How can a small protein grip a surface that is both charged and oily? The site on this winged helix-turn-helix transcriptional regulator from Nocardioides mixes lysines and arginines with aromatic rings, and a binder must make up for the water it displaces from the charged groups. Nothing here is assayed; every structure and every effect on binding is a model's prediction.

The target sequence is MIKVQNISLDPDTRRAWKGQDEVALSRKEFDLVHALITRAGDIVTRDELMRDVWHTSFWTSSKTIDVHLGWVRRKLGDDSRRPHLITTIRGKGLRFEKSEPAA

The starting design, an 87-residue minibinder, is QEEEEEYEAKEVLRWFARNLRDIVREIVSGLKKHGKAKSYEEVEKIVKKFFRSEVEDYEFNNEKLKRLLKNLEKKLIYYVKKEYFKQ

Backbone model:
């Protein structure tokens, strides 16, 4: 069980929760969140995500990653304009925040 | 529920259809940049694996969506091969 902020993931059962409420993530969405939350606080590059989630070292697709990120944000209640869970670090990658930013 | 899952399945296919040219370009560019020449069969296998991994978690219960799924896979494979082996 991995927990950061109010998001919990169980890699053995592939289940996810926001607080007490279970959230249904697709396989790619779970793998995306898992790759980020295990490295919470660190920037995970888009190349690393393509390798770890899409299992390819041949190309990087910002369109693929960004569409799945949008679906994840909607399911987790994260605001893409002012995110509290997953921040896009322009030109670098994505970061799962260890704590909510100040309001 | 089942309607939300069908909505998500439709959105994945719609996304692929809308971005097919760009996805093909990204795949071909990356395959060529990574150096080693790949056979016709190797390219097809790579593209199939990618496409199928993107859609395998969804149920396509609608016959129109099933046809779209098959057609998009064929188009993706066809255009990646065509562009990769061009020249």
């Amino acid at each position: 069980m991995i927990k950061v902020q109010n998001i919990s993931l169980d890699p053995d059962t592939r289940r996810a929760w926001k607080g007490q409420d279970e959230v249904a993530l697709s396989r790619k969405e779970f793998d995306l969140v898992h790759a980020l939350i295990t490295r919470a606080g660190d920037i995970v590059t888009r190349d690393e995500l393509m390798r770890d989630v899409w299992h390819t070292s041949f190309w990087t697709s910002s369109k693929t990653i960004d569409v799945h990120l949008g679906w994840v944000r909607r399911k987790l209640g994260d605001d893409s304009r002012r995110p509290h869970l997953i921040t896009t670090i322009r030109g670098k990658g994505l970061r799962f925040e260890k704590s909510e930013p100040a309001a | 529920q089942e309607e939300e899952e069908e909505y998500e399945a439709k959105e994945v296919l719609r996304w692929f259809a809308r971005n097919l040219r760009d996805i093909v370009r990204e795949i071909v560019s990356g395959l060529k940049k990574h150096g080693k020449a790949k056979s016709y069969e190797e390219v097809e296998k790579i593209v199939k694996k990618f496409f199928r991994s993107e859609v395998e978690d969804y149920e396509f219960n609608n016959e129109k969506l099933k046809r779209l799924l098959k057609n998009l896979e064929k188009k993706l494979i066809y255009y990646v091969k065509k562009e990769y082996f061009k020249q």

The binder's first helix runs past target residues K75, W71 and K63 to a loop bearing target F58 and W59. Its second helix meets target W54, H68, K28 and R27. Each variant is compared with the parent, the best design so far, which is initially the starting design.

Is the D22Q variant affinity-enhancing, affinity-reducing or neutral toward the target?

Prediction: Neutral. In the first helix, binder D22 lies against target K63 and forms a salt bridge with it. Glutamine keeps the packing but has no charge to pair, and binder S53 also loses its backbone hydrogen bond to target K28. The salt bridge appears dispensable in this parent, which stays in place.

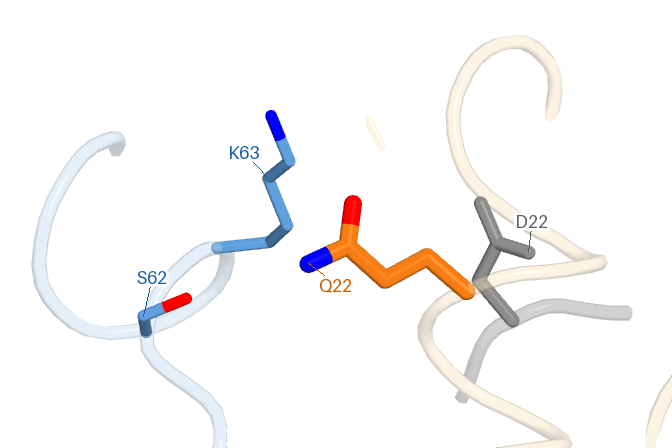
D22Q is shown near target S62 and K63, with the old side chain gray, the new one orange and the target's residues blue. These views use one predicted model apiece and draw its polar contacts as dashes; the text follows the consensus of the predictions, so the two can differ.

How would you characterise the binding outcome of E8P?

Prediction: Essentially unchanged binding. Binder E8, early in the first helix, pairs with target K75, whereas proline makes no lasting contact. Binder E11 meanwhile settles against target W71, which may offset the loss. The swap is not kept.

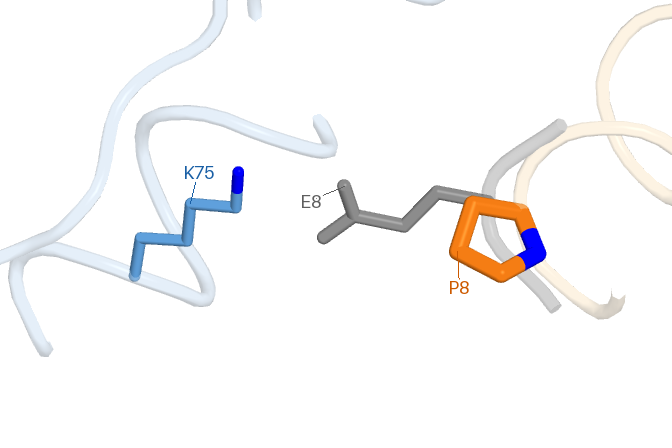
E8P is shown with target K75.

In which direction does E26L/E54I push binding?

Prediction: Steeply downward. In the parent, binder E26 in the first helix hydrogen-bonds to target S61, and binder E54 in the second does so to target W54 and H68. The variant cannot be placed reliably on the target. Leucine and isoleucine side chains cannot accept hydrogen bonds, a likely cause, though the blame cannot be divided between them. Both swaps are dropped.

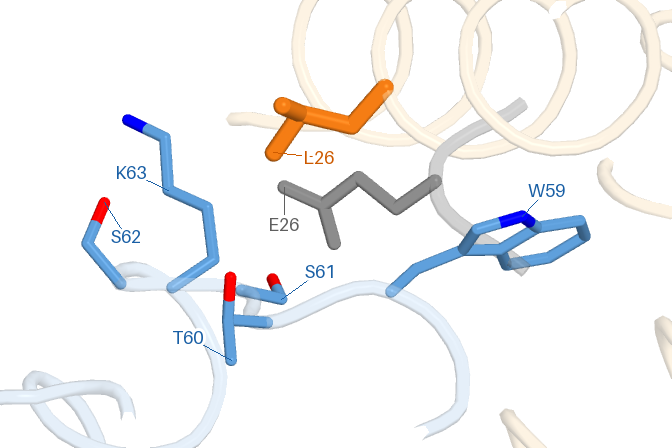
E26L is shown beside target W59, T60, S61, S62 and K63.

Does L31V count as affinity-enhancing, affinity-reducing or neutral?

Prediction: Neutral. Binder L31, late in the first helix, rests on target F58, and the smaller valine does too. Around it, binder K36 reaches that ring and H34 bonds to its backbone, while binder K38 leaves it and I46 leaves target W59. A shorter nonpolar side chain seems sufficient, but the parent stands.

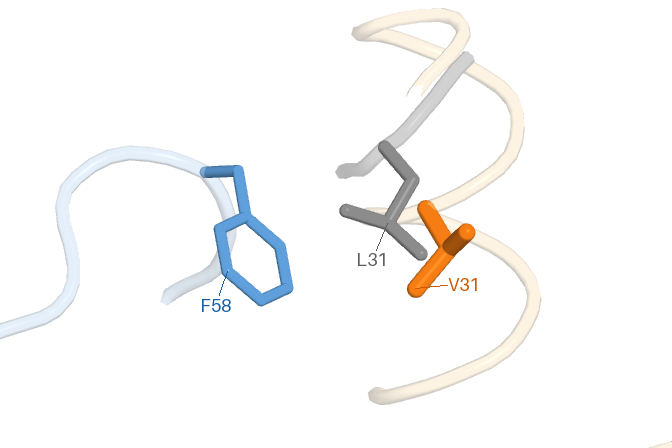
L31V is shown with target F58.

What is the binding outcome of I27T/L31E?

Prediction: Impaired binding. Binder I27 and L31, a helical turn apart, cover target W59 and F58 respectively. With threonine and glutamate there, no dependable bound arrangement emerges. Polar groups are probably poor covers for these rings, though this variant isolates neither swap. Neither is retained.

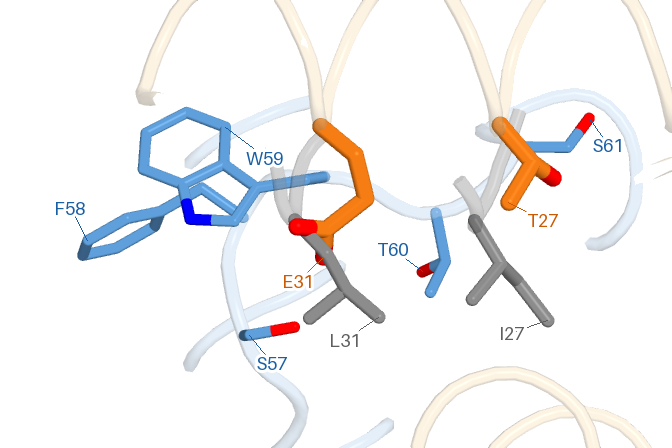
I27T/L31E is shown beside target S57, F58, W59, T60 and S61.

Which way does L31F/E54D move binding?

Prediction: Nowhere; it stays about level. Binder F31 touches target W59 as well as F58. Binder D54 keeps the hydrogen bonds to target W54 and H68 but no longer packs against the tryptophan, and binder S53 loses its backbone bond to target K28. Each swap preserves its position's chemistry, which may explain the tolerance, although opposing effects could cancel. The parent remains.

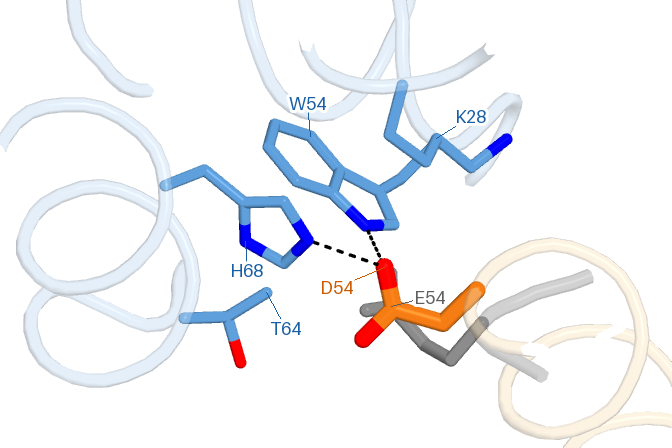
E54D is shown among target K28, W54, T64 and H68.

Would you class G30F as affinity-enhancing, affinity-reducing or neutral?

Prediction: Affinity-reducing. Binder G30, in the first helix, only grazes target F58 and W59. With phenylalanine there, the binder's placement becomes uncertain. Glycine may be leaving room for the target's loop, room that a bulky ring would fill. The swap is discarded.

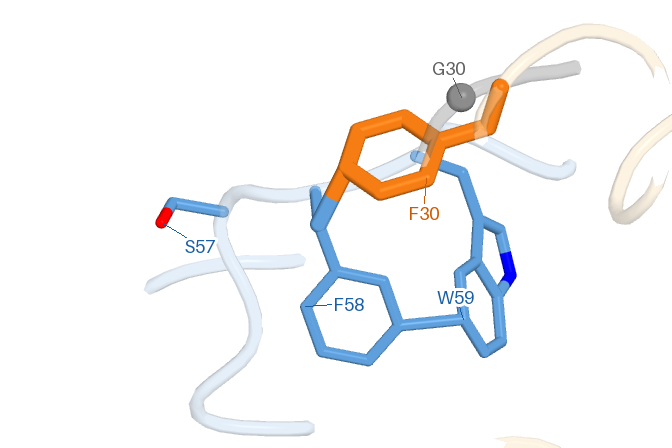
G30F is shown beside target S57, F58 and W59.

How does binding fare with K38Q?

Prediction: Little changed. Binder K38, in the loop after the first helix, leans on target F58, while glutamine scarcely reaches it. That contact seems to contribute little, and the parent is unchanged.

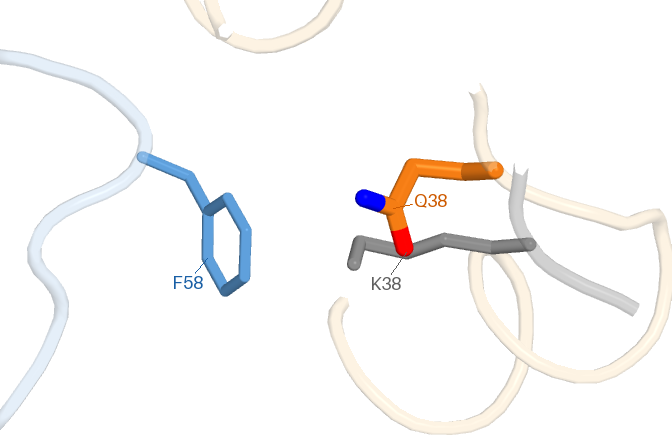
K38Q is shown with target F58.

In which direction does N19D push binding?

Prediction: Upward. Binder N19, in the first helix, packs against target K63 and hydrogen-bonds to it. Aspartate only brushes that lysine, and binder E54 stops packing on target W54, so the contacts do not explain the gain. Attraction between the new negative charge and the lysine is plausible even without close contact. This variant becomes the parent.

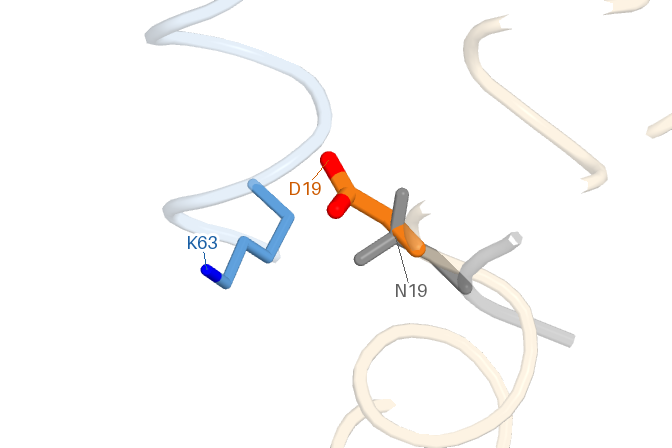
N19D is shown with target K63.

Is L31E, made on this parent, affinity-enhancing, affinity-reducing or neutral?

Prediction: Strongly affinity-reducing. Binder L31 packs against target F58, but with glutamate the model finds no convincing complex. This time the swap stands alone, so it suffices to do the damage. The likely cost is pulling a carboxylate out of water to face an aromatic ring. Leucine stays.

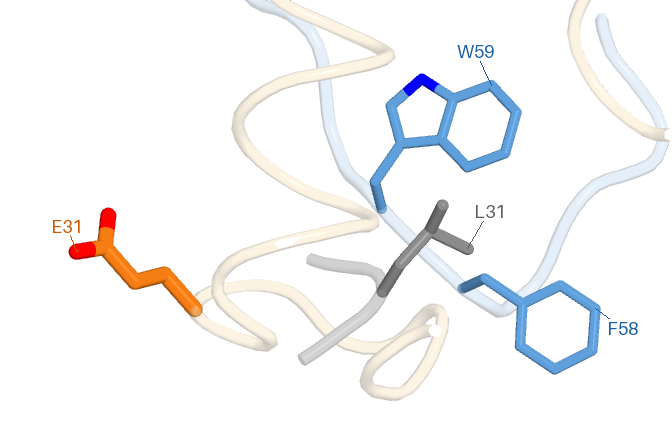
L31E, laid onto the earlier design's pose, is shown with target F58 and W59.

How would you describe the binding outcome of E26D?

Prediction: About the same binding. In this parent, binder E26 hydrogen-bonds to target S61, packs against S61 and K63, and bonds to the target backbone at S62 and K63. The shorter aspartate retains only the interactions with S61, which suggests that the extra reach matters little. The swap is not adopted.

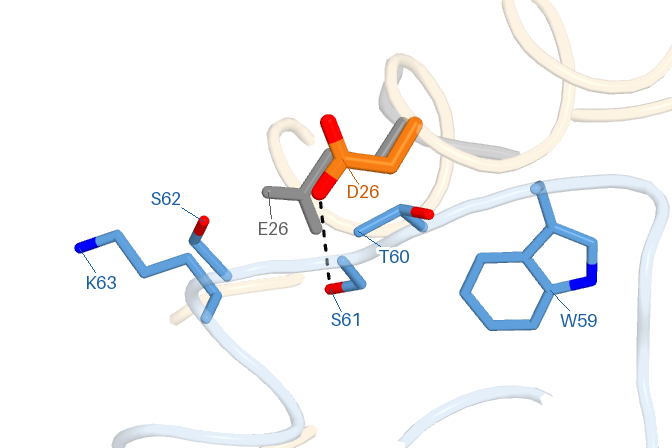
E26D is shown beside target W59, T60, S61, S62 and K63.

Where does H34K take binding?

Prediction: Upward. At the end of the binder's first helix, histidine and lysine both lie against target F58. Elsewhere, binder E11 replaces V12 on target W71 and binder E54 meets target K28, while binder D57 loses its bond to the backbone of target R27 and binder E8 nears the like-charged target E29. These mixed shifts give no clear explanation, though lysine's long chain and positive tip can suit an aromatic face. The new parent carries N19D/H34K.

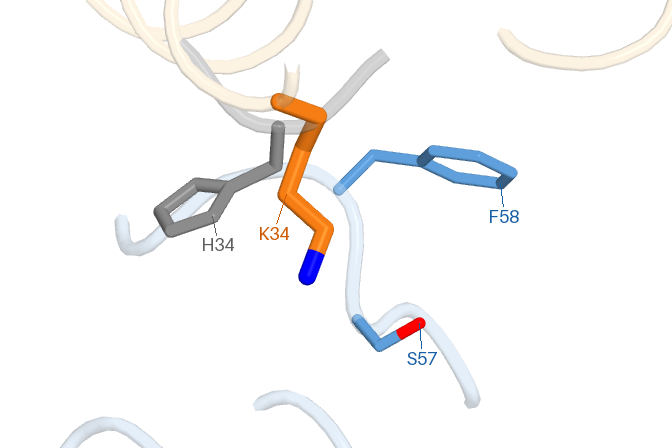
H34K is shown with target S57 and F58.

Should K48M/S53D be classed as affinity-enhancing, affinity-reducing or neutral?

Prediction: Strongly affinity-enhancing. Both swaps lie in the binder's second helix, where position 48 makes no lasting target contact before or after. Binder S53 hardly meets target K28 in the parent, but D53 forms salt bridges with target R27 and K28, plus a backbone hydrogen bond to R27.

Binder V12 and D57 regain their lost contacts, and E8 no longer sits close to target E29. Binder K36 takes up target F58 as L31 and K38 leave it. The new charge pairing is the likeliest source of the gain, but neither swap is tried alone. Both join the parent.

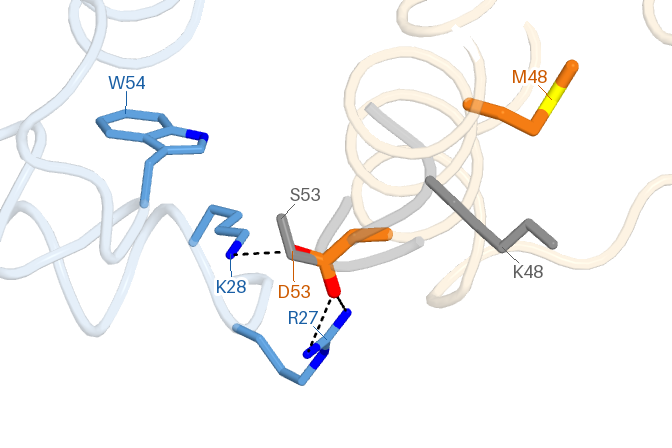
S53D and K48M are shown with target R27, K28 and W54.

What happens to binding with D22K/E26Q?

Prediction: Severely impaired binding. Binder D22 pairs with target K63, whereas K22 sets a positive charge beside that lysine. Binder Q26 preserves the hydrogen bond and packing with target S61, but binder D53 loses its salt bridge to target R27. Since D22Q is tolerated in an earlier parent, repulsion seems a better explanation than the missing bridge at position 22. Removing the charge at 26 may also contribute. Neither swap is carried forward.

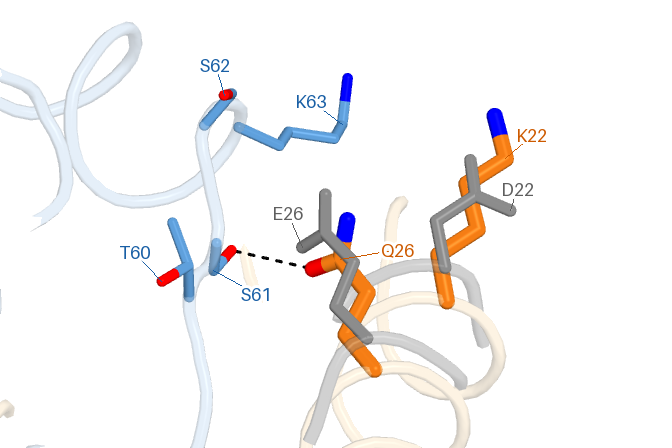
E26Q and D22K are shown beside target T60, S61, S62 and K63.

Which way does L31S push binding?

Prediction: Downward. In this parent, binder L31 lies on target W59, while serine touches target F58 instead. Binder I27, K38 and I46 gather on that phenylalanine as K36 leaves it. Binder D22 also stops packing on target K63, and binder D53 loses its backbone bond to target R27. Taken with the valine, phenylalanine and glutamate variants, this suggests that position 31 needs a nonpolar side chain more than a particular shape. Leucine is retained.

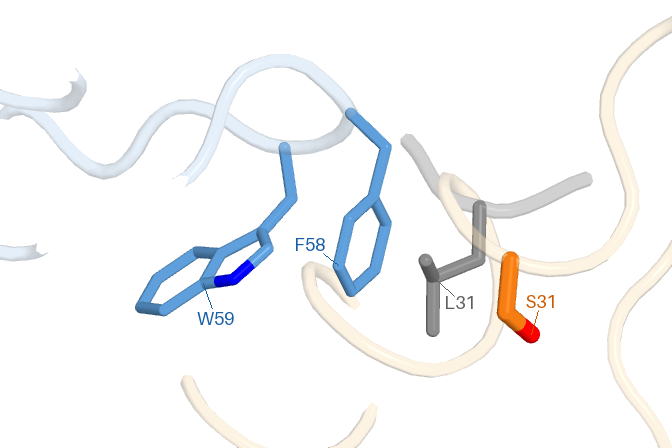
L31S is shown with target F58 and W59.

Is the E56D variant affinity-enhancing, affinity-reducing or neutral?

Prediction: Neutral. Binder E56, at the end of the second helix, forms a salt bridge with target R27 that the shorter aspartate does not sustain. Binder D53 and D57 already engage that arginine in the parent, perhaps making this bridge redundant. The parent stays.

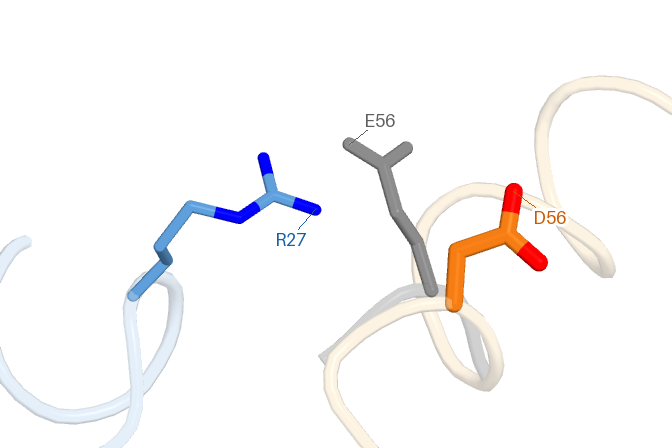
E56D is shown with target R27.

The best design overall carries N19D/H34K/K48M/S53D. It is predicted to bind far better than the start, with a confidently modelled interface.

Its sequence is QEEEEEYEAKEVLRWFARDLRDIVREIVSGLKKKGKAKSYEEVEKIVMKFFRDEVEDYEFNNEKLKRLLKNLEKKLIYYVKKEYFKQ

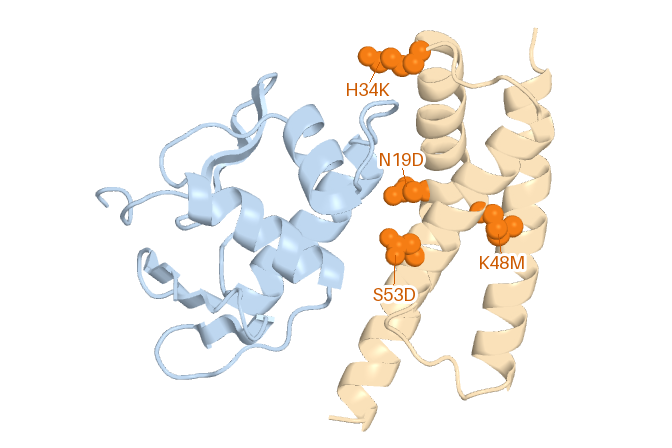
The whole final complex is shown with the target pale blue, the binder pale orange and the side chains that differ from the start as orange spheres.

What, then, does this target want from a binder? The predictions favor acidic side chains facing its basic patches. Binder D53, E56 and D57 surround target R27, with D53 also reaching K28. Binder D19 and D22 both pair with target K63 in the final model. The bridges from positions 8, 22 and 56 each appear expendable on their own.

At the target's F58 and W59 loop, the predictions favor nonpolar cover from binder I27 and position 31, lysine at 34, and the space left by G30. Hydrogen-bond acceptors appear to suit position 26, facing target S61, and position 54, facing target W54 and H68; aspartate seems to serve about as well as glutamate. Binder W15 and F50 pack broadly against the target and V12 rests on target W71, but none is varied, so their importance is inferred from contacts alone.

The changes to avoid, on these predictions, are glutamate or serine at binder position 31, a bulky ring at 30, nonpolar side chains at both 26 and 54, and a positive charge at 22 combined with loss of the acid at 26.